# A helical minibinder against a Sinorhizobium DUF982 protein

The target was a DUF982 domain-containing protein from an unclassified Sinorhizobium.

Target sequence: MEDRKPFDPLTFETGRKPGEWRDIGNTADVALWLMQEWRGDPDGEAYQTALKVCLWVLDGQLPADDAREAFKAALKEAGLFFRE

Starting design: QPSRREIEREAMKALIMAILMLSEASSGGRDVVITLAFRLGDREFELPFRSLKEARRAFREVLAEAGVPFDEDGDLEEYRRRRRRRRRRRRSQ

Predicted starting complex, target first:
């Protein structure tokens, strides 16, 4: 994908292993993470919102920062920390 | 039997994949028909499409048949209203 809809990066707990953190800085990567690596509750309200926001950002309907904010909300819902 | 949230979640994931696949095909200069495969309960579907509009129409029809209306435009507008309310609340504090 040529336009990955970048945003100011953040570092987050993955939930896969104790102490594992990753950097993330674009919407395409957030969407792929939510679809393929997510360890939180897939029925969570913030998780579902993050999927929708990623879809809308990738489709050009919302700015990339909305995906960043939605991802942070999903992390909080899942009990995972992040640093900005 | 999948729940409404599960069905909606899988539809969102499939549409995200459709965007990513269409964007990759366009960047390569290729004119291709992309086929999405997905499952609802014990039924499997293969949906060919050339555009996101076609993919959205096909998913809307499949989800409506399963009793899960899929109104993206309404959902987006509701999200935008909530987003505006959050911004106003922050300013008033």
């Amino acid at each position: 994908m040529e336009d990955r809809k970048p945003f100011d990066p953040l570092t987050f707990e993955t939930g896969r292993k104790p102490g594992e953190w990753r950097d993330i800085g674009n919407t395409a990567d957030v969407a792929l993470w939510l679809m393929q690596e997510w360890r939180g509750d897939p029925d969570g309200e913030a998780y579902q919102t993050a999927l929708k926001v990623c879809l809308w950002v990738l489709d050009g309907q919302l700015p990339a920062d909305d995906a960043r904010e939605a991802f942070k909300a999903a992390l909080k819902e899942a009990g995972l920390f992040f640093r900005e | 039997q999948p729940s409404r949230r599960e069905i909606e979640r899988e539809a969102m994931k499939a549409l995200i994949m459709a965007i990513l696949m269409l964007s990759e095909a366009s960047s390569g200069g290729r004119d291709v028909v992309i086929t999405l495969a997905f499952r609802l309960g014990d039924r499997e579907f293969e949906l060919p499409f050339r555009s996101l509009k076609e993919a959205r129409r096909a998913f809307r029809e499949v989800l409506a048949e399963a009793g899960v209306p899929f109104d993206e435009d309404g959902d987006l507008e509701e999200y935008r209203r909530r987003r505006r309310r959050r911004r106003r609340r922050r300013r008033s504090q």

The 93-residue binder laid its first helix across a hydrophobic patch formed by target Leu32, Met35, Leu51, Leu55 and Leu58. Its third helix covered target Trp56 and Leu62. Around these contacts, binder Arg9, Arg56 and Arg83 formed salt bridges with target Asp43, Asp59 and Asp66, respectively, while binder Glu8 and Asp75 paired with target Lys52.

All structures and outcomes described here were computed, not measured. Each variant was made from the best design so far, called the template, and compared with it. Edits always refer to the binder.

1. When Ile19Val, Ser26Glu and Leu76Ala were introduced into the starting design, predicted binding weakened. Ile19, in the first helix, had touched target Leu55, Leu58 and Asp59, whereas valine reached only Leu58. Ala76, in the third helix, kept target Trp56 but gave up Gln61 and Leu62. Position 26 had no steady contact either way. Trimming two packed side chains at once may have loosened the fit. The template was kept.

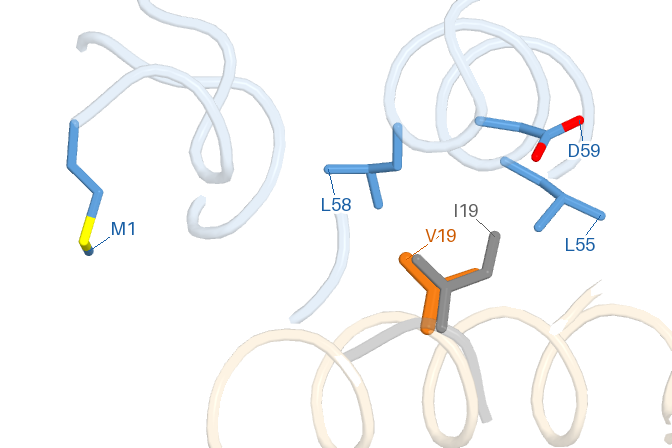
Ile19Val beside target Leu55, Leu58 and Asp59, with the old side chain gray, the new one orange and the target's residues blue. The close-ups each come from a single predicted structure, whose polar contacts are dashed; the text counts only contacts that most of the models share.

2. Swapping in Ile19Val, Glu72Val and Arg83Tyr left the binder a weaker predicted partner. Val19 again reached only target Leu58. Val72 settled against target Trp56, which the glutamate had grazed, but neutral Tyr83 lost the salt bridge to target Asp66. The binder's Glu8 also parted from target Lys52. The new packing apparently did not offset these losses, and the edits were dropped.

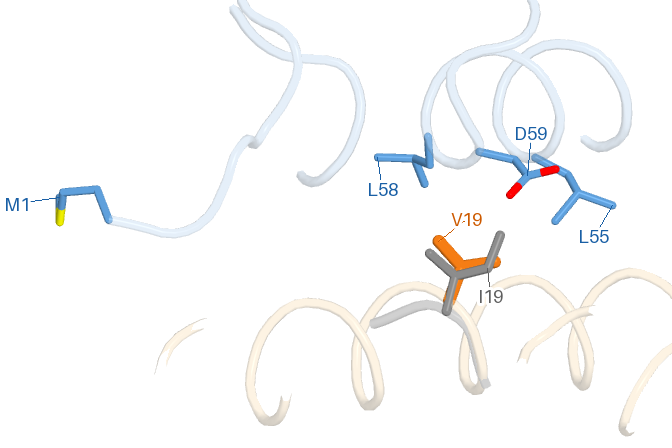
Ile19Val with target Met1, Leu55, Leu58 and Asp59.

3. With Leu20Met, Asp73Gln and Arg80Lys in the binder, modelled binding improved. Leu20 had rested on target Leu32 and Leu58; the longer, flexible methionine kept Leu32 and exchanged Leu58 for Met1 and Ala28. Lys80 packed on target Leu62, replacing the arginine's hydrogen bond to the Gln61 backbone. Position 73 had no steady contact before or after. A better nonpolar fit was plausible, though no edit could be credited alone. This variant became the template.

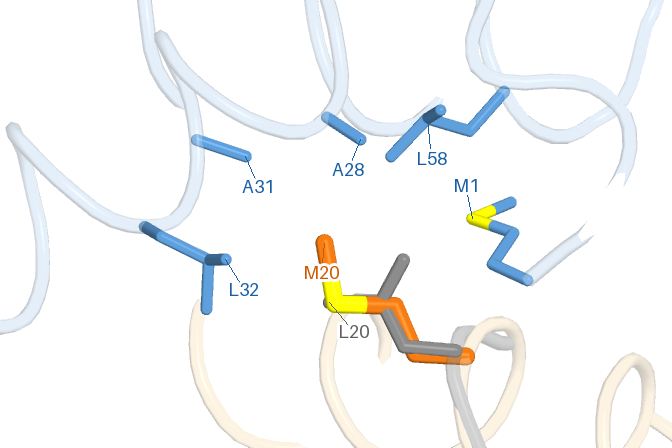
Leu20Met among target Met1, Ala28, Ala31, Leu32 and Leu58.

4. The Arg5Leu, Arg9His and Met12Lys variant lost predicted affinity. Near the start of the first helix, Leu5 gave up hydrogen bonds to target Asp43 and Gln48. His9 bonded to target Tyr47 but lost the Asp43 salt bridge and the bond to the Pro42 backbone. Lys12 left target Leu55 and bonded to Gln48, bringing its positive charge close to target Lys52. Lost attraction and added repulsion probably both counted. The template stood.

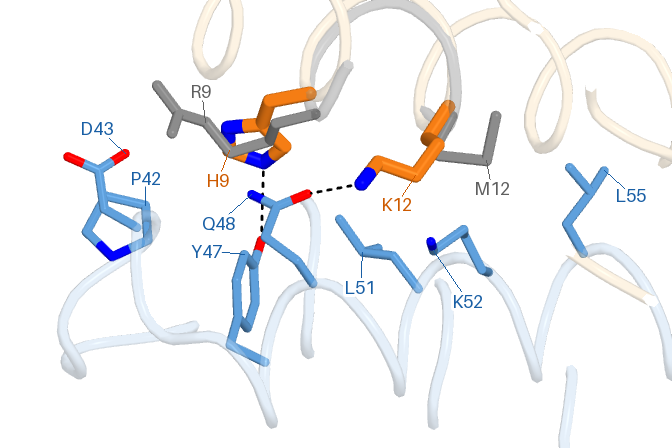
Arg9His and Met12Lys near target Pro42, Asp43, Tyr47, Gln48 and Lys52.

5. In silico, Met12Ser, Leu52Met and Arg85Tyr raised affinity. Met12 had packed on target Lys52 and Leu55, whereas serine only brushed Leu51 and Lys52. In the second helix, the binder's Met52 touched target Asp59 more lightly than leucine had, and position 85 remained without steady contact. The contacts did not explain the gain, but they suggested that position 12 needed no bulk. All three edits were carried forward.

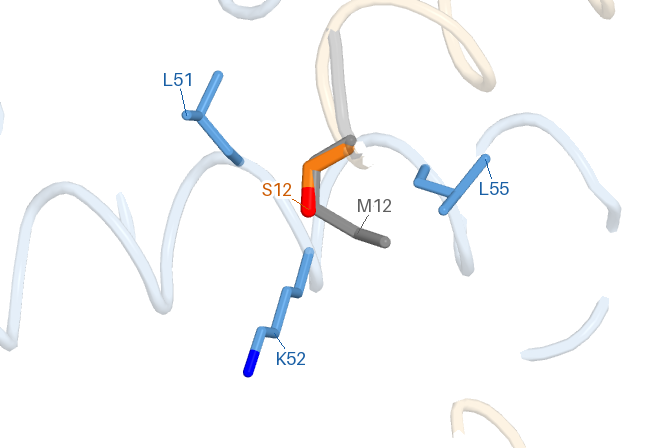
Met12Ser beside target Leu51, Lys52 and Leu55.

6. When Lys13Ser, Leu15Phe and Arg83Phe entered the template, predicted binding weakened. The long aliphatic stem of Lys13 had lain across target Met35 and Leu51, and serine reached only Met35. Phe15 kept the leucine's contact with target Leu55, although the binder's nearby Val19-position isoleucine lost its own. Phe83, lacking a charge, no longer held target Asp66. Shorter reach and the missing ion pair were likely costs, and the edits were discarded.

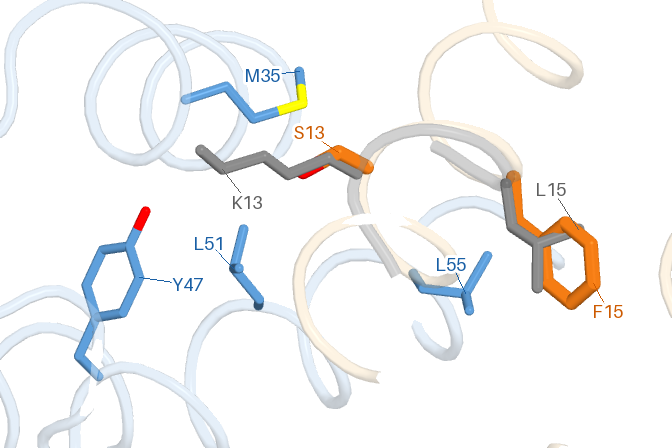
Lys13Ser and Leu15Phe with target Met35, Tyr47, Leu51 and Leu55.

7. Swapping in Glu8Arg, Lys13Asn and Leu76Ile made the binder a much weaker predicted partner. Glu8 had skimmed target Gln48 and Lys52; arginine made no steady contact, perhaps repelled by that lysine. Asn13, like serine, kept target Met35 but lost Leu51. Ile76 retained all the leucine's partners, while packing elsewhere along the first helix thinned. The contacts only partly accounted for so large a drop. The template was unchanged.

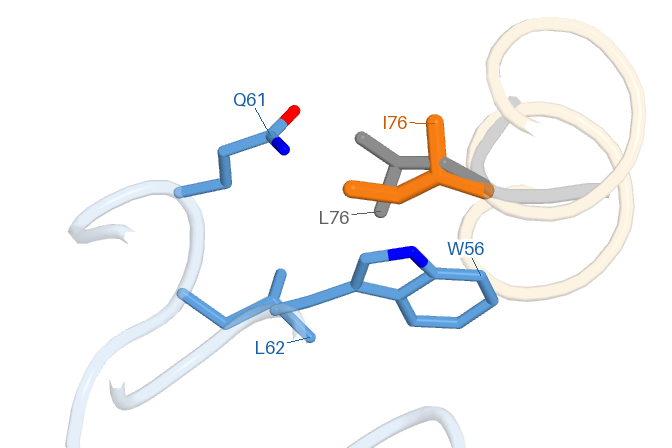
Leu76Ile against target Trp56, Gln61 and Leu62.

8. With Glu8Val, Ile19Val and Glu72Asp in place, computed binding improved. Val8 only grazed target Lys52, and Asp72 preserved the hydrogen bond and packing that the glutamate by now made with target Trp56. This time Val19 kept target Leu55, Leu58 and Asp59, so its fit seemed to depend on its surroundings. Binder Arg56 and Gln73 both gained hydrogen bonds to target Gln61, hinting at a favorable resettling. This became the template.

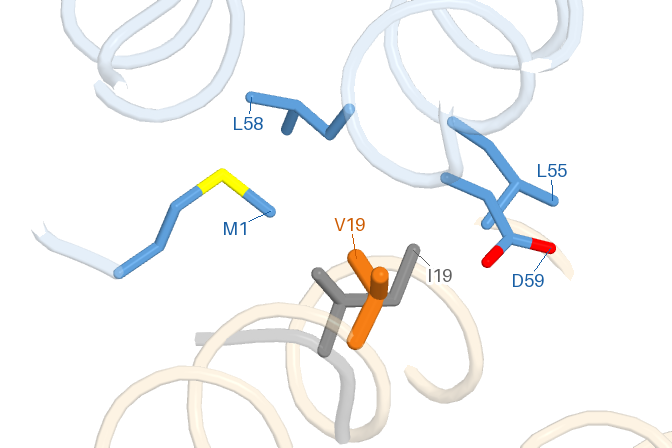
Ile19Val alongside target Leu55, Leu58 and Asp59.

9. The Gln73Tyr, Tyr79Lys and Arg83Lys variant lost much of its predicted affinity. Tyr73 exchanged a hydrogen bond to target Gln61 for packing on Trp56. Tyr79 had covered target Val53, Trp56 and Leu62 while bonding to Asp66; lysine did none of this, and Lys83 also lost hold of Asp66. Removing the ring probably unseated this part of the third helix. The edits were set aside.

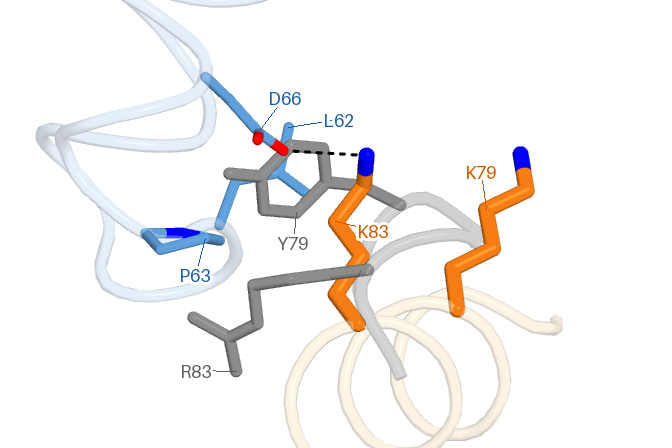
Tyr79Lys and Arg83Lys near target Leu62, Pro63 and Asp66, with the old binder laid onto the new pose.

10. In silico, Arg9Tyr, Lys13Arg and Arg83Leu lowered affinity sharply. Tyr9 engaged target Tyr47 and Leu51 but surrendered Pro42 and Asp43. Arg13 kept target Met35 and lost Leu51 despite its length, and Leu83 scarcely reached target Asp66. Salt bridges had thus gone from both ends of the interface, a likely reason for the fall. The template was retained.

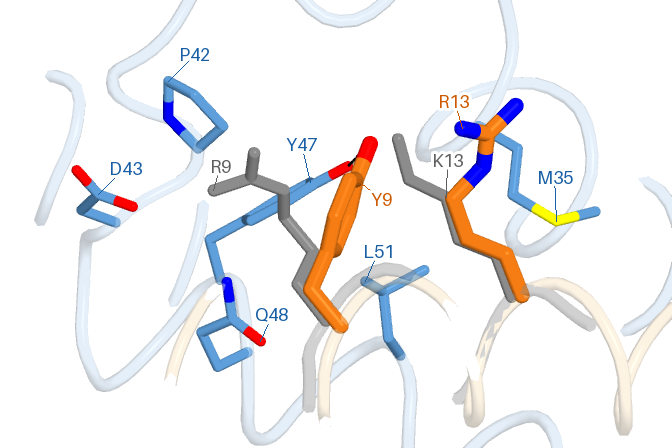
Arg9Tyr and Lys13Arg with target Met35, Pro42, Asp43, Tyr47 and Leu51.

11. When Glu24Arg, Glu46Leu and Pro69Ser were introduced, predicted binding was essentially unchanged. Arg24 lost the glutamate's hydrogen bond to the backbone of target Met1. Positions 46, in a strand, and 69, in a loop, had no steady contact before or after. The bond to the target's presumably mobile terminus seemed to matter little. The edits were not adopted.

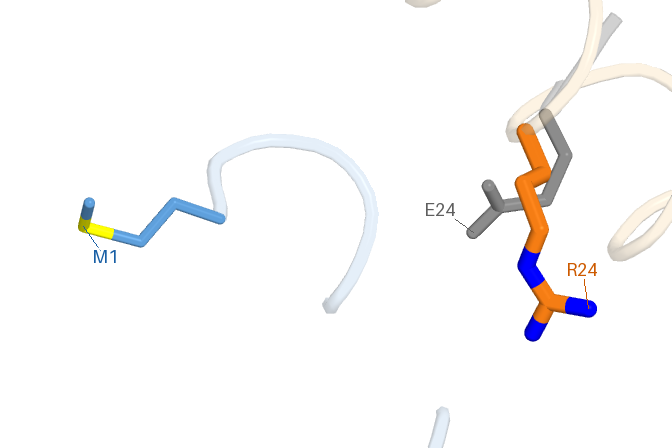
Glu24Arg near target Met1.

12. Swapping in Val19Met, Glu24Trp and Tyr79Trp left a far weaker binder in the prediction. Met19 kept the valine's partners, and Trp24 lost the apparently dispensable bond to target Met1. Trp79 preserved the tyrosine's contacts and added packing on target Thr49 and Asp66. Elsewhere, binder Met20 shifted off target Ala28. The added bulk may have disturbed the fit, but the contacts gave no clear cause. The template stood.

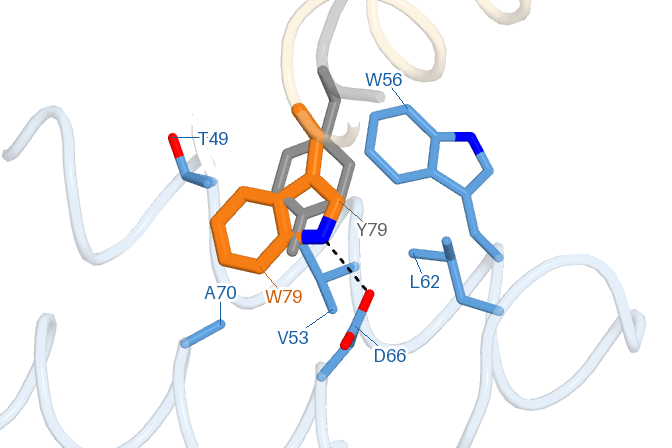
Tyr79Trp among target Thr49, Val53, Trp56, Leu62 and Asp66.

13. With Leu76Ala, Arg83Lys and Arg87Tyr in the binder, modelled binding stayed about the same. Ala76 again touched only target Trp56, but binder Lys80 picked up Gln61, perhaps compensating. Tyr87 lost only a glancing contact with target Asp66. Lys83 held the Asp66 salt bridge here, with Tyr79 present, suggesting that its detachment in variant 9 reflected the accompanying edits. The template was kept.

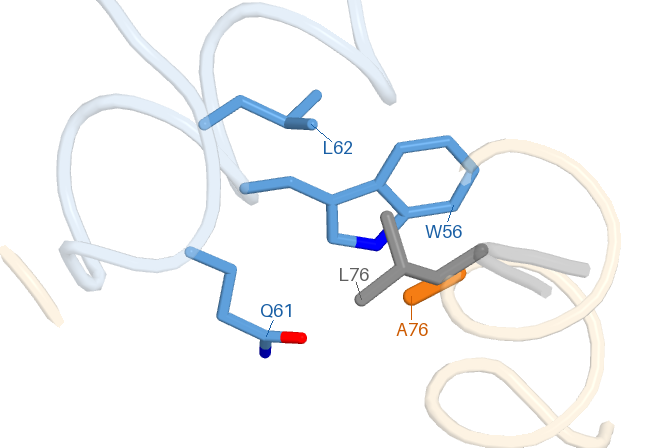
Leu76Ala beside target Trp56, Gln61 and Leu62.

14. The Met20Ile, Arg56Met and Tyr79Phe variant suffered a large loss of predicted affinity. Ile20 kept target Leu32 but fell short of Ala28. In the second helix, Met56 lost both the salt bridge to target Asp59 and the hydrogen bond to Gln61. Phe79 packed well but had no hydroxyl to offer target Asp66. The lost polar contacts were plausible causes, though their shares could not be separated. None of the edits was kept.

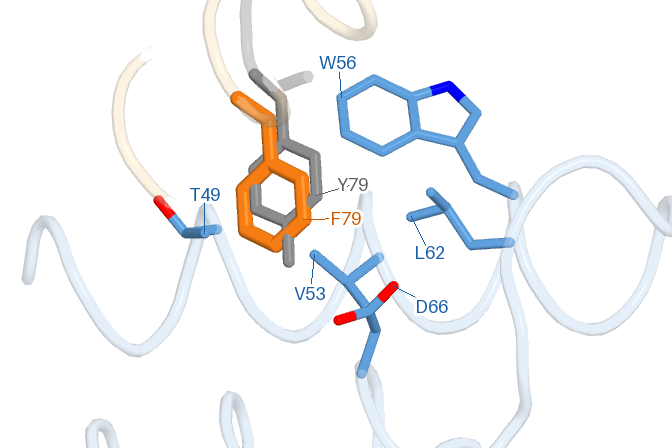
Tyr79Phe among target Thr49, Val53, Trp56, Leu62 and Asp66.

15. In silico, Glu6Gln, Leu15Phe and Ile16Arg lowered affinity steeply. The binder could no longer be placed reliably, so its new contacts were unknown. Glu6 had only skimmed target Asp43, and Phe15 had still allowed a defined complex in variant 6. Ile16, however, had nestled among target Met35, Leu51 and Leu55, and forcing a charge into that hydrophobic patch was the likeliest cause. The template was unchanged.

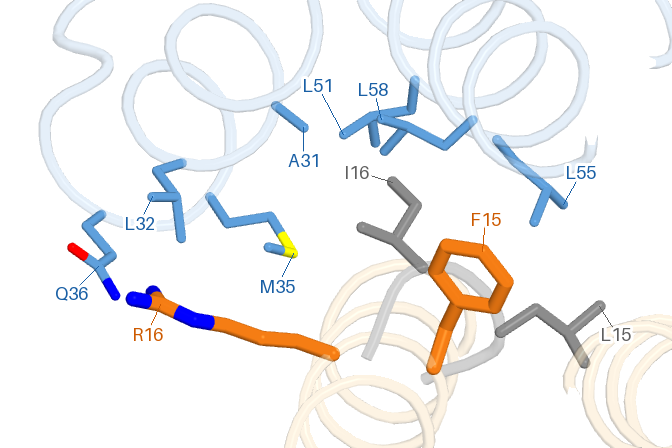
Ile16Arg and Leu15Phe near target Leu32, Met35, Leu51 and Leu55, with the variant laid onto the earlier design's pose.

16. When Leu15Glu, Ser23Gly and Leu76Phe were introduced, predicted binding weakened greatly. Again no trustworthy arrangement emerged. Glutamate put a charge where Leu15 had met target Leu55, and glycine, a poor helix former, replaced a serine that had touched target Met1. Phenylalanine may have crowded the space between target Trp56, Gln61 and Leu62. Any of these could have contributed, and all were discarded.

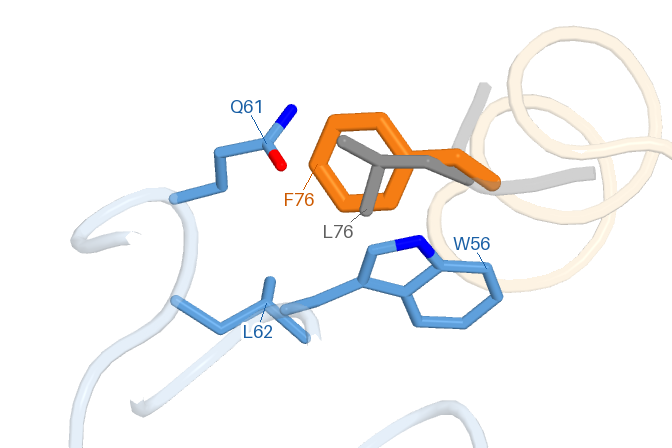
Leu76Phe with target Trp56, Gln61 and Leu62.

17. Swapping in Ser23Lys, Ser27Ala and Arg83Lys left an about equally good predicted binder. Lys23 kept target Met1, reached Leu58 and formed a salt bridge with Asp3, but it also approached the like-charged target Lys5. Ala27 loosened its contact with target Glu2, and Lys83 again paired with target Asp66. Gains and losses may have cancelled, and the template was retained.

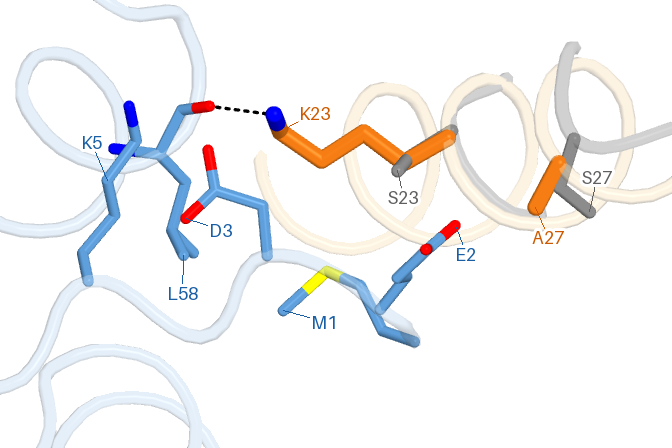
Ser23Lys and Ser27Ala near target Met1, Glu2, Asp3, Lys5 and Leu58.

The best design overall was variant 8, carrying Glu8Val, Met12Ser, Ile19Val, Leu20Met, Leu52Met, Glu72Asp, Asp73Gln, Arg80Lys and Arg85Tyr. It was predicted to bind far better than the start, with a confidently modelled interface.

Final design: QPSRREIVREASKALIMAVMMLSEASSGGRDVVITLAFRLGDREFELPFRSMKEARRAFREVLAEAGVPFDDQGDLEEYKRRRRYRRRRRRSQ

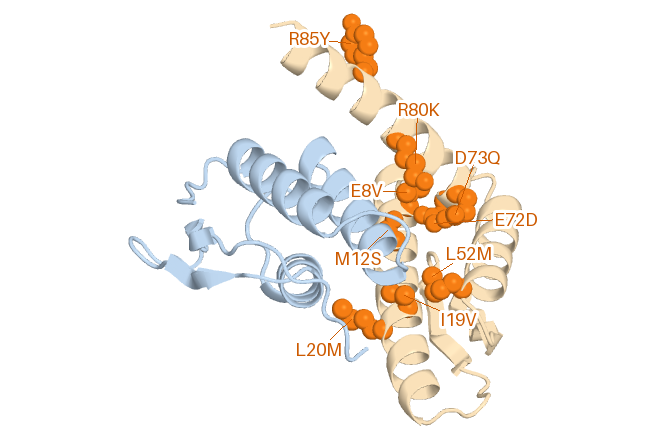
The whole final complex, with the target pale blue, the binder pale orange and the side chains that differ from the start as orange spheres.

Because edits came in groups, the preferences at single positions remained inferences. Against the target's patch of Leu32, Met35, Leu51, Leu55 and Leu58, the predictions favored aliphatic binder residues: Leu15, Ile16, valine or isoleucine at 19, and Met20, flanked by the stem of Lys13. Around target Trp56 and Leu62 they favored Asp72, Asp75 and Leu76, together with Tyr79, whose ring packed while its hydroxyl bonded to target Asp66. Every variant that replaced this tyrosine fared far worse.

At the rim, the predictions favored positive charges facing the target's aspartates: binder Arg9 for Asp43, Arg56 for Asp59, and arginine or lysine at 83 for Asp66. Small neutral residues suited binder positions 8 and 12, while contacts with the target's amino terminus seemed less important. The predictions argued against neutralizing the rim's salt bridges, placing positive charge beside target Lys52, putting charge at binder positions 15 or 16, and adding bulk at 19, 76 or 79.